Target, alkylmercury lyase from Dermacoccaceae: MKCVLAVVPGCPHVGLAEKRFRSALEHAVAAAVDVEVIVIGDDAAAAERGFVGSPTFFIDGRDLFPAPGAVSAVACRMYRLADGRAAGVPDELELLDAVRAATTR

Starting antibody Fv: VH: QVQLKQSGAELVRPGASVKLSCKASGYTFTRSIMNWLKKRPGQGLEWIARILLDSGSAYYNENFKDKATLTAEKSSSNVYMQLSSLTSEDSAVYFCARVTYTGRGGSDITDYVWGTGTTVTVSS VL: DIVMTQSQKFMSTSGGDRVSITCKTSQNIRNGLAWFQQKPGQSPKLLIYSASKRYTGVSDRFTGSGSGTEFIFTISYAQSEDLADYFCHQLLTLPLTFGAGTKLELK

This is the structural model for those sequences.
């Protein structure tokens, strides 16, 4: 299982995103799995990975929060929380649920 | 096959607490996870919780989050599980088991080593 | 929680025969399955990990196969020392879960 956190240069959310991703994995996945943090520096790299904004969470190359119709770009990303608010990083429970779904797919 | 040494049998009263120990001698804590498991006669094993031996972070089965507390003591190579508010349903054999991952094959393991087991008997 | 189902609680052998034990899972666990042997009064012993890989020192009479949701453990030539409980265990997701076990008995 390959876990990748993709961000743009200078992303203000990288620390929180990484912490939440690692925590979700430690609660859901039995194996000791590392998170690879990568920086997406141009739009060609964004298109190659299906990166639609920073931060994006990948397990086995798939976006944990699919955004059909979104444009791949070196940009910020907004996540809609369960209460309808927008945020720069998914909350802990949403990320945990996404990790669990990806693990058993 | 090496076995982890566990503390001896416990006879305890309902409502009491007990602290079980598991010694993990002869290795480093890196990339190793200590699990605790419950075995009752006629039932399958139940996973209670685990502790990451390098960080000391513990993660619990929802069914045991108000029952069990894990700690680790690196200086003595001991891992502990405290069971609180004991009832007859807590009477079981409790195992510690250390899983070590390769890190090269994702979920591939290099070892899965069990403790000797500790019998806990809760009686009135 | 991933439910691990071993439909056979007991299996009988006359010795020298092939014994197969099935483990079904309620969700896809890929190859994250291990098989253990446990004799009375003893701790479990790992036989098979990653669905099909034999642990060091384990006889080649023991094999594992399958992936996803259906797994088979086989003893190709059952012997008296193989009389034990055998259980599957999934190592993909938390909480960790176990099959209820299959007791191999002498006929």

Binder residues carry the prefix HC (heavy chain) or LC (light chain) and are numbered sequentially along each chain, not by an antibody scheme. Unprefixed residues belong to the target. All structures and binding effects described here were computed, not measured.

The site centred on the end of a helix (Glu26 to Ala28), the following loop (from Val29) and the C-terminal helix around Thr103 and Thr104. CDR-H2 met Glu26 and its neighbours, CDR-H3 the loop and CDR-L1 the C-terminus, while CDR-L3 spanned both helices. Each variant was compared with the parent sequence, the best design up to that point.

## Variant 1: LC 92

With histidine in place of LC Leu92, predicted binding was much weaker. This CDR-L3 leucine had rested against Thr103 while its backbone hydrogen-bonded to that of Ala30. A polar ring may suit that spot less well, but no reliable pose emerged to show how.

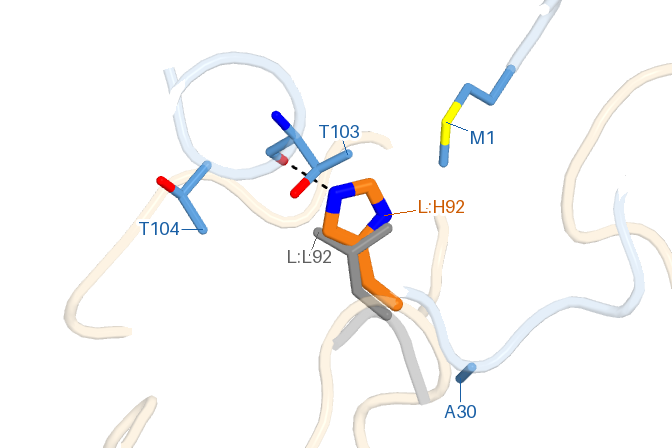
Histidine (orange) in place of LC Leu92 (gray), with target Met1, Ala30, Thr103 and Thr104 in blue. Here and below, any dashes link polar atoms that lie close in one sampled model; some don't hold up in repeat predictions, and the text doesn't count them.

## Variant 2: HC 50, HC 106 and LC 92

Lysine in place of HC Arg50, glutamate in place of HC Gly106 and glycine in place of LC Leu92 made predicted binding far weaker. In CDR-H2, the arginine had hydrogen-bonded to the backbone of Glu26, Val29 and Ala30, a network that lysine's smaller head group would probably struggle to reproduce. HC Gly106 in CDR-H3 had only grazed Ala31. The complex was not confidently modelled, and the edits' effects could not be separated.

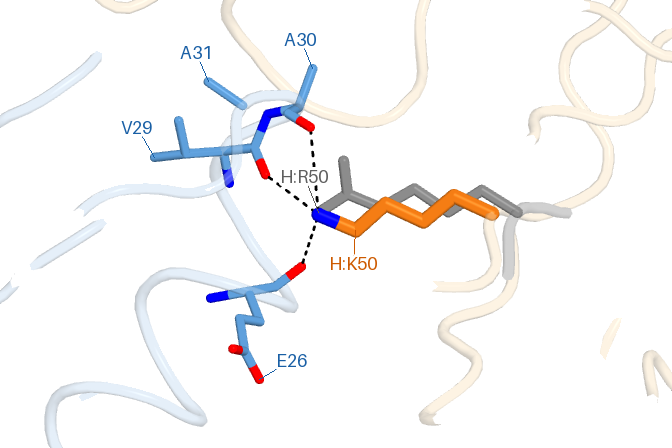
Lysine in place of HC Arg50, with target Glu26, Val29, Ala30 and Ala31.

## Variant 3: LC 30

Isoleucine in place of LC Arg30 gave much weaker predicted binding. The CDR-L1 arginine had formed a salt bridge with Asp60 and hydrogen bonds to the backbone of Ala102 and Thr103. An isoleucine side chain can do neither, so the starting design may have depended on this polar anchor, although the variant's pose was uncertain.

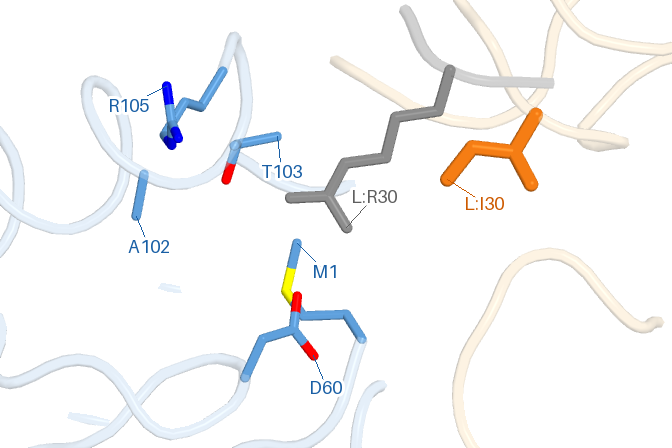
Isoleucine in place of LC Arg30, with target Asp60, Ala102 and Thr103.

## Variant 4: HC 50, HC 106 and LC 92

This variant carried phenylalanine in place of both HC Arg50 and HC Gly106, and methionine in place of LC Leu92. Predicted binding was far weaker, with no dependable pose. Phenylalanine cannot supply the arginine's hydrogen bonds to the target backbone, but added bulk near Ala31 or altered packing on Thr103 could also have contributed.

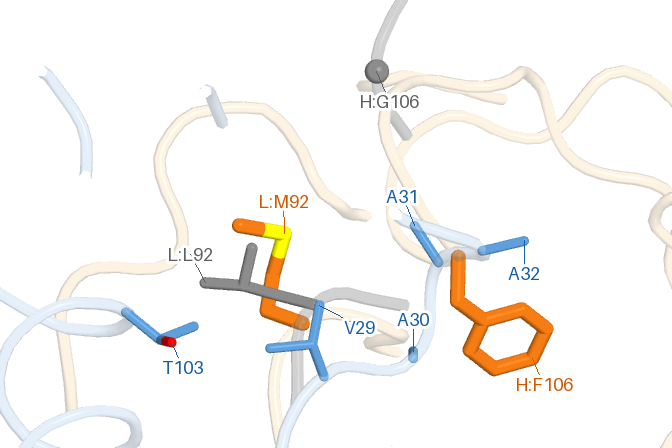
Methionine in place of LC Leu92 and phenylalanine in place of HC Gly106, overlaid on the parent pose, with target Val29 to Ala32 and Thr103.

## Variant 5: HC 59

Arginine in place of HC Tyr59 weakened predicted binding greatly. The CDR-H2 tyrosine had lain against Glu26 and His27 and hydrogen-bonded to Glu26. Arginine kept the packing and formed a salt bridge with Glu26, but HC Arg50 lost its hydrogen bond to Ala30. The new charge pair apparently did not make up for the missing ring or the disturbed network nearby.

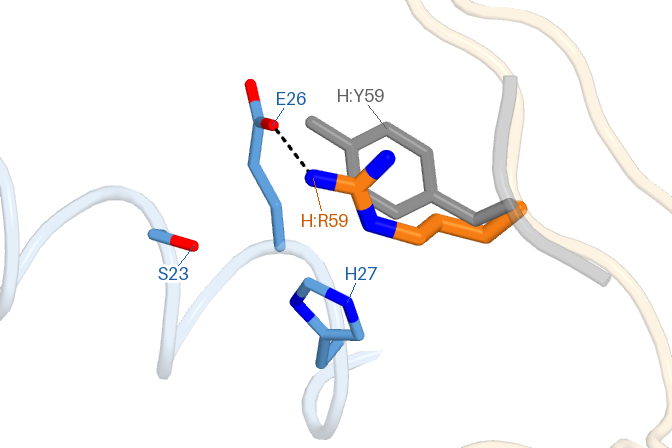
Arginine in place of HC Tyr59, with target Ser23, Glu26 and His27.

## Variant 6: LC 28, LC 30 and LC 93

With serine in place of LC Asn28, glutamate in place of LC Arg30 and valine in place of LC Thr93, predicted binding was much weaker. The asparagine had contacted Arg105 and bonded to its backbone, while the threonine had only brushed the target. The antibody could not be placed reliably. Repulsion between the new glutamate and Asp60 was plausible, but that edit was not tested alone.

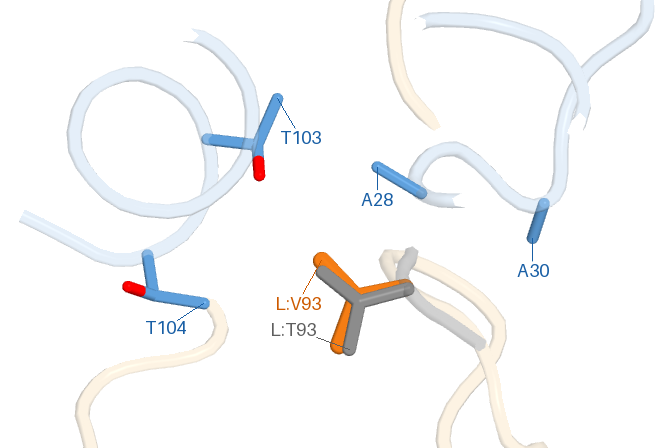
Valine in place of LC Thr93, with target Ala28, Ala30, Thr103 and Thr104.

## Variant 7: HC 59, LC 92 and LC 94

Lysine in place of HC Tyr59, valine in place of LC Leu92 and phenylalanine in place of LC Leu94 led to far weaker predicted binding. LC Leu94 had fitted against His27, Ala28 and Ala30, sharing a backbone hydrogen bond with Ala28. Every edit reshaped a side chain already packed on the target, and no trustworthy pose showed which mattered.

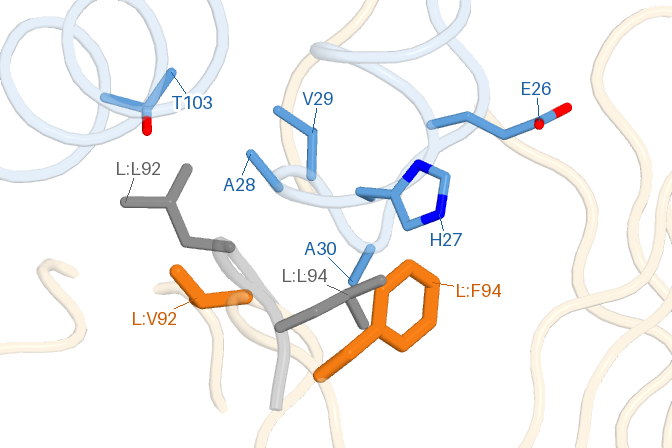
Phenylalanine in place of LC Leu94 and valine in place of LC Leu92, with target Glu26 to Ala30 and Thr103.

## Variant 8: LC 93

With leucine in place of LC Thr93, predicted binding was stronger. The threonine had skimmed Ala28, Ala30, Thr103 and Thr104, whereas leucine packed against Arg100, Thr103 and Thr104. Its longer nonpolar side chain probably filled space along the C-terminal helix, where threonine methyl groups and the arginine stem offer hydrophobic surface.

LC Leu92 also gained contact with Thr104, and the LC Leu94 backbone a hydrogen bond to Arg100. LC Asn28 moved its hydrogen bond from the backbone of Arg105 to that of Thr104, and LC Arg30 lost its bond to Ala102. This variant became the parent sequence.

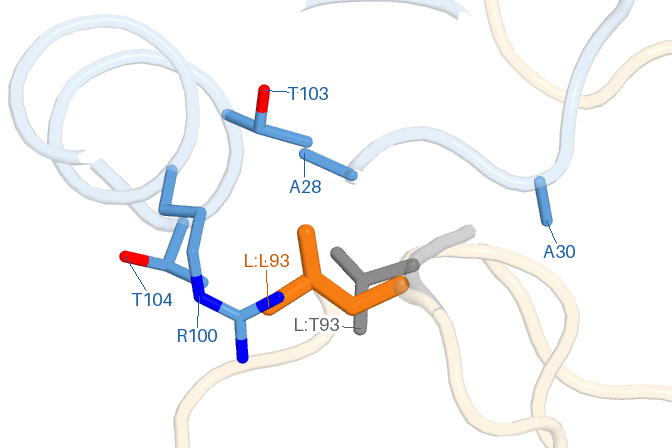
Leucine in place of LC Thr93, with target Arg100, Thr103 and Thr104.

## Variant 9: LC 92

Histidine in place of LC Leu92, now in the new parent sequence, gave weaker predicted binding. Histidine kept the backbone bond with Ala30 but traded packing on Thr103 and Thr104 for a hydrogen bond to the Thr103 backbone. LC Leu93 no longer packed on Thr104, and the bonds from LC Asn28 to Thr104 and LC Leu94 to Arg100 disappeared. Nonpolar packing here thus seemed worth more than an added polar contact.

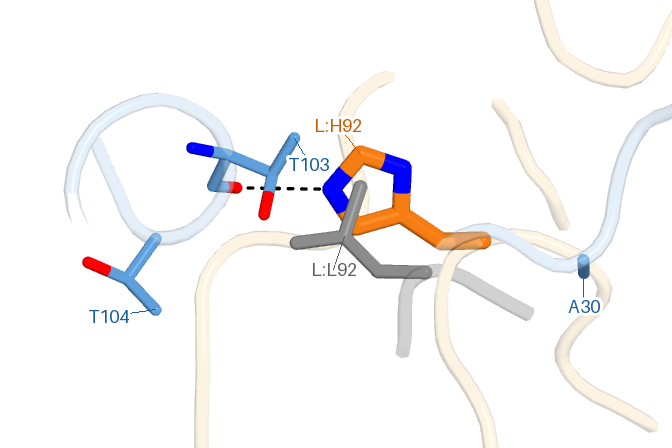
Histidine in place of LC Leu92, with target Ala30, Thr103 and Thr104.

## Variant 10: HC 104, HC 107 and LC 32

Glycine in place of HC Arg104, methionine in place of HC Ser107 and tyrosine in place of LC Gly32 made predicted binding stronger. None of the old residues had touched the target consistently. Of the new ones only the CDR-H3 methionine did, settling against the nonpolar Met1, Ala31 and Val33. That packing was a likely source of the gain, though no variant isolated it.

The gain came despite lost packing of HC Leu52 on Glu26 and HC Tyr101 on Ala32, and the loss of the salt bridge from LC Arg30 to Asp60. All three edits entered the parent sequence.

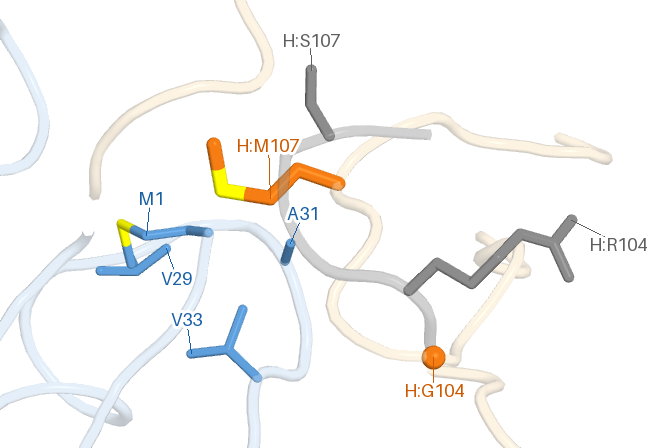
Methionine in place of HC Ser107 and glycine in place of HC Arg104, with target Met1, Val29, Ala31 and Val33.

## Variant 11: HC 101, LC 91 and LC 92

The edits were proline in place of HC Tyr101, phenylalanine in place of LC Leu91 and lysine in place of LC Leu92. Predicted binding was much weaker, and the pose was unresolved. The CDR-H3 tyrosine had covered Ala30 and Ala31 and bonded to the Ala30 backbone, whereas LC Leu91 had scarcely reached Ala30. Losing the tyrosine or putting a charge against Thr103 and Thr104 could each have been costly.

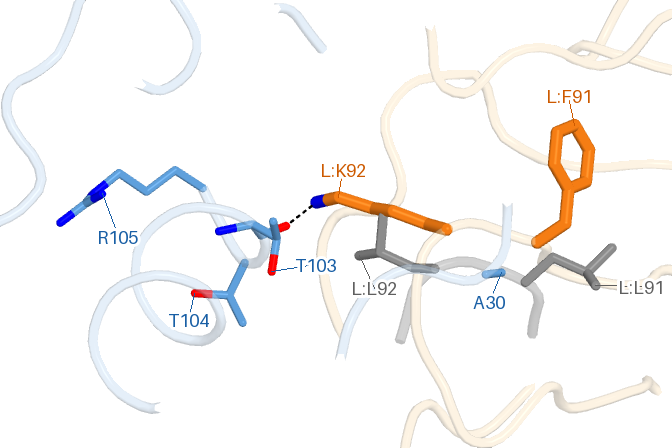
Lysine in place of LC Leu92 and phenylalanine in place of LC Leu91, with target Ala30 and Thr103 to Arg105.

## Variant 12: HC 104

Serine in place of HC Gly104 left predicted binding essentially unchanged. Neither residue made lasting contact with the target, consistent with a tolerant position in CDR-H3. The parent sequence kept glycine.

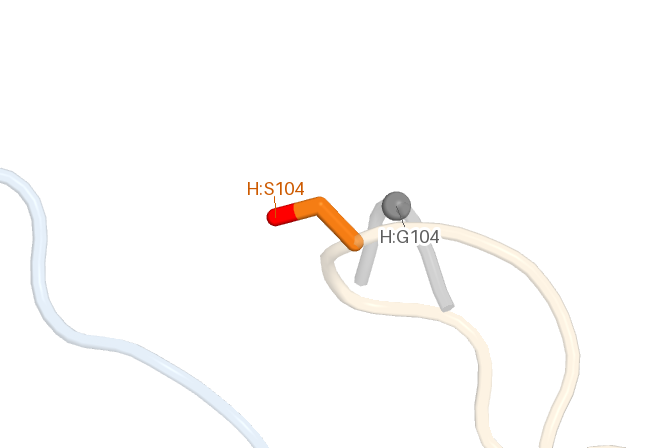
Serine in place of HC Gly104, with no target residue near enough to draw.

## Variant 13: LC 93

With lysine in place of LC Leu93, predicted binding was far weaker. The leucine had nestled against Arg100, Thr103 and Thr104. No convincing pose was obtained, but lysine probably fitted this surface poorly and brought a positive charge close to Arg100.

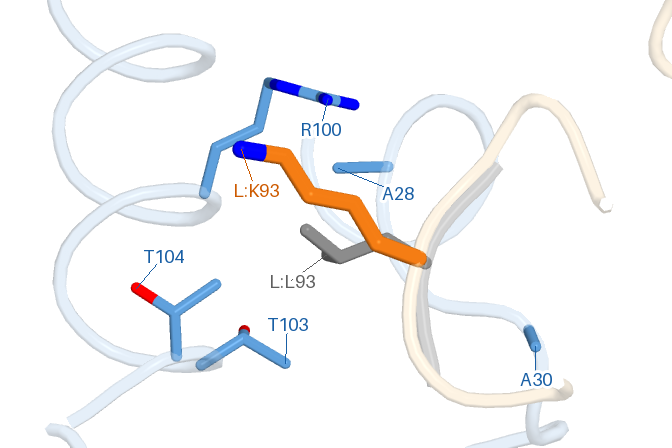
Lysine in place of LC Leu93, overlaid on the parent pose, with target Arg100, Thr103 and Thr104.

## Variant 14: LC 28

Lysine in place of LC Asn28 made no appreciable difference to predicted binding. By this stage the asparagine only grazed Thr104, and lysine did the same, suggesting a peripheral position. The edit was not carried forward.

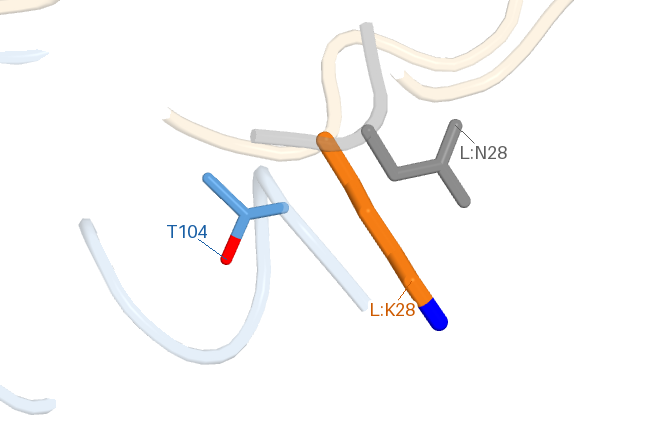
Lysine in place of LC Asn28, with target Thr104.

## Variant 15: HC 101, LC 92 and LC 93

Serine in place of HC Tyr101, tyrosine in place of LC Leu92 and tryptophan in place of LC Leu93 gave much weaker predicted binding. Serine was probably too short to cover Ala30 and Ala31, and the large rings may have crowded the helix where the leucines had packed. The pose was uncertain, and neither cause could be singled out.

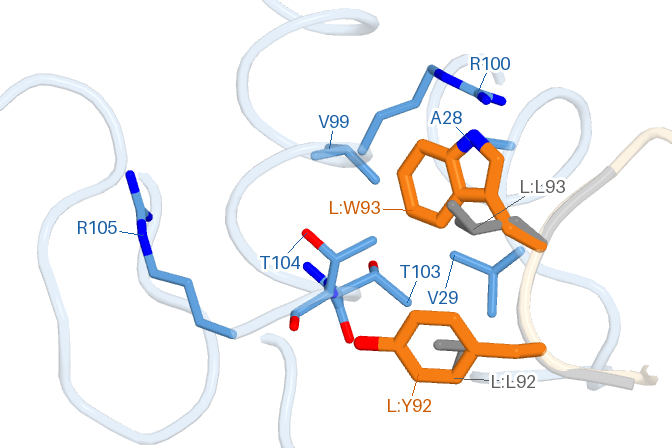
Tryptophan in place of LC Leu93 and tyrosine in place of LC Leu92, overlaid on the parent pose, with target Arg100, Thr103 and Thor104.

## The resulting design

Variant 10 was the best overall, with far stronger predicted binding than the start and an interface modelled with moderate confidence. It carried LC Leu93, LC Tyr32, HC Gly104 and HC Met107.

Final sequence: VH: QVQLKQSGAELVRPGASVKLSCKASGYTFTRSIMNWLKKRPGQGLEWIARILLDSGSAYYNENFKDKATLTAEKSSSNVYMQLSSLTSEDSAVYFCARVTYTGGGGMDITDYVWGTGTTVTVSS VL: DIVMTQSQKFMSTSGGDRVSITCKTSQNIRNYLAWFQQKPGQSPKLLIYSASKRYTGVSDRFTGSGSGTEFIFTISYAQSEDLADYFCHQLLLLPLTFGAGTKLELK

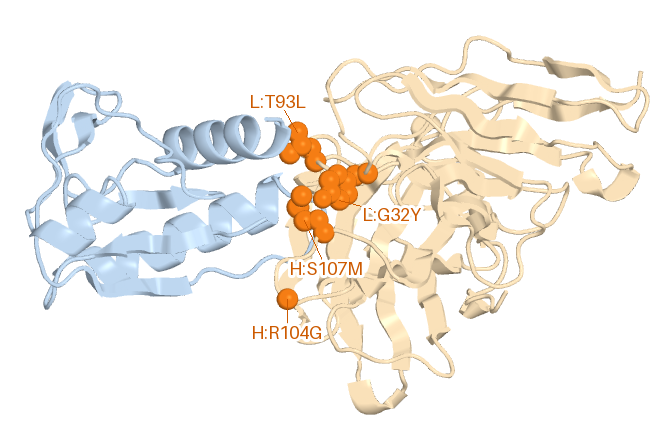
The final complex, with the target pale blue, the binder pale orange and side chains that differ from the start as orange spheres.

The predictions favored a binder that hydrogen-bonds to the exposed target backbone between Glu26 and Ala30 and packs nonpolar side chains around it. Arginine at HC 50, tyrosine at HC 101 and the CDR-L3 backbone supplied those bonds, while tyrosine at HC 59 covered Glu26 and His27. Leucines suited LC 92 and LC 93 against the C-terminal helix, and LC 94 against His27 to Ala30. Methionine at HC 107 appeared to suit the patch of Met1, Ala31 and Val33, beside a backbone bond between HC Gly105 and Met1.

HC 104 and LC 28 tolerated the single edits tried there. The predictions disfavored histidine at LC 92, positive charge at LC 93 or HC 59 and, at least in the starting design, isoleucine at LC 30. Every combination that removed HC Arg50 or HC Tyr101, or put aromatic rings at LC 91 to LC 94, also had much weaker predicted binding, although those edits' individual effects were not resolved.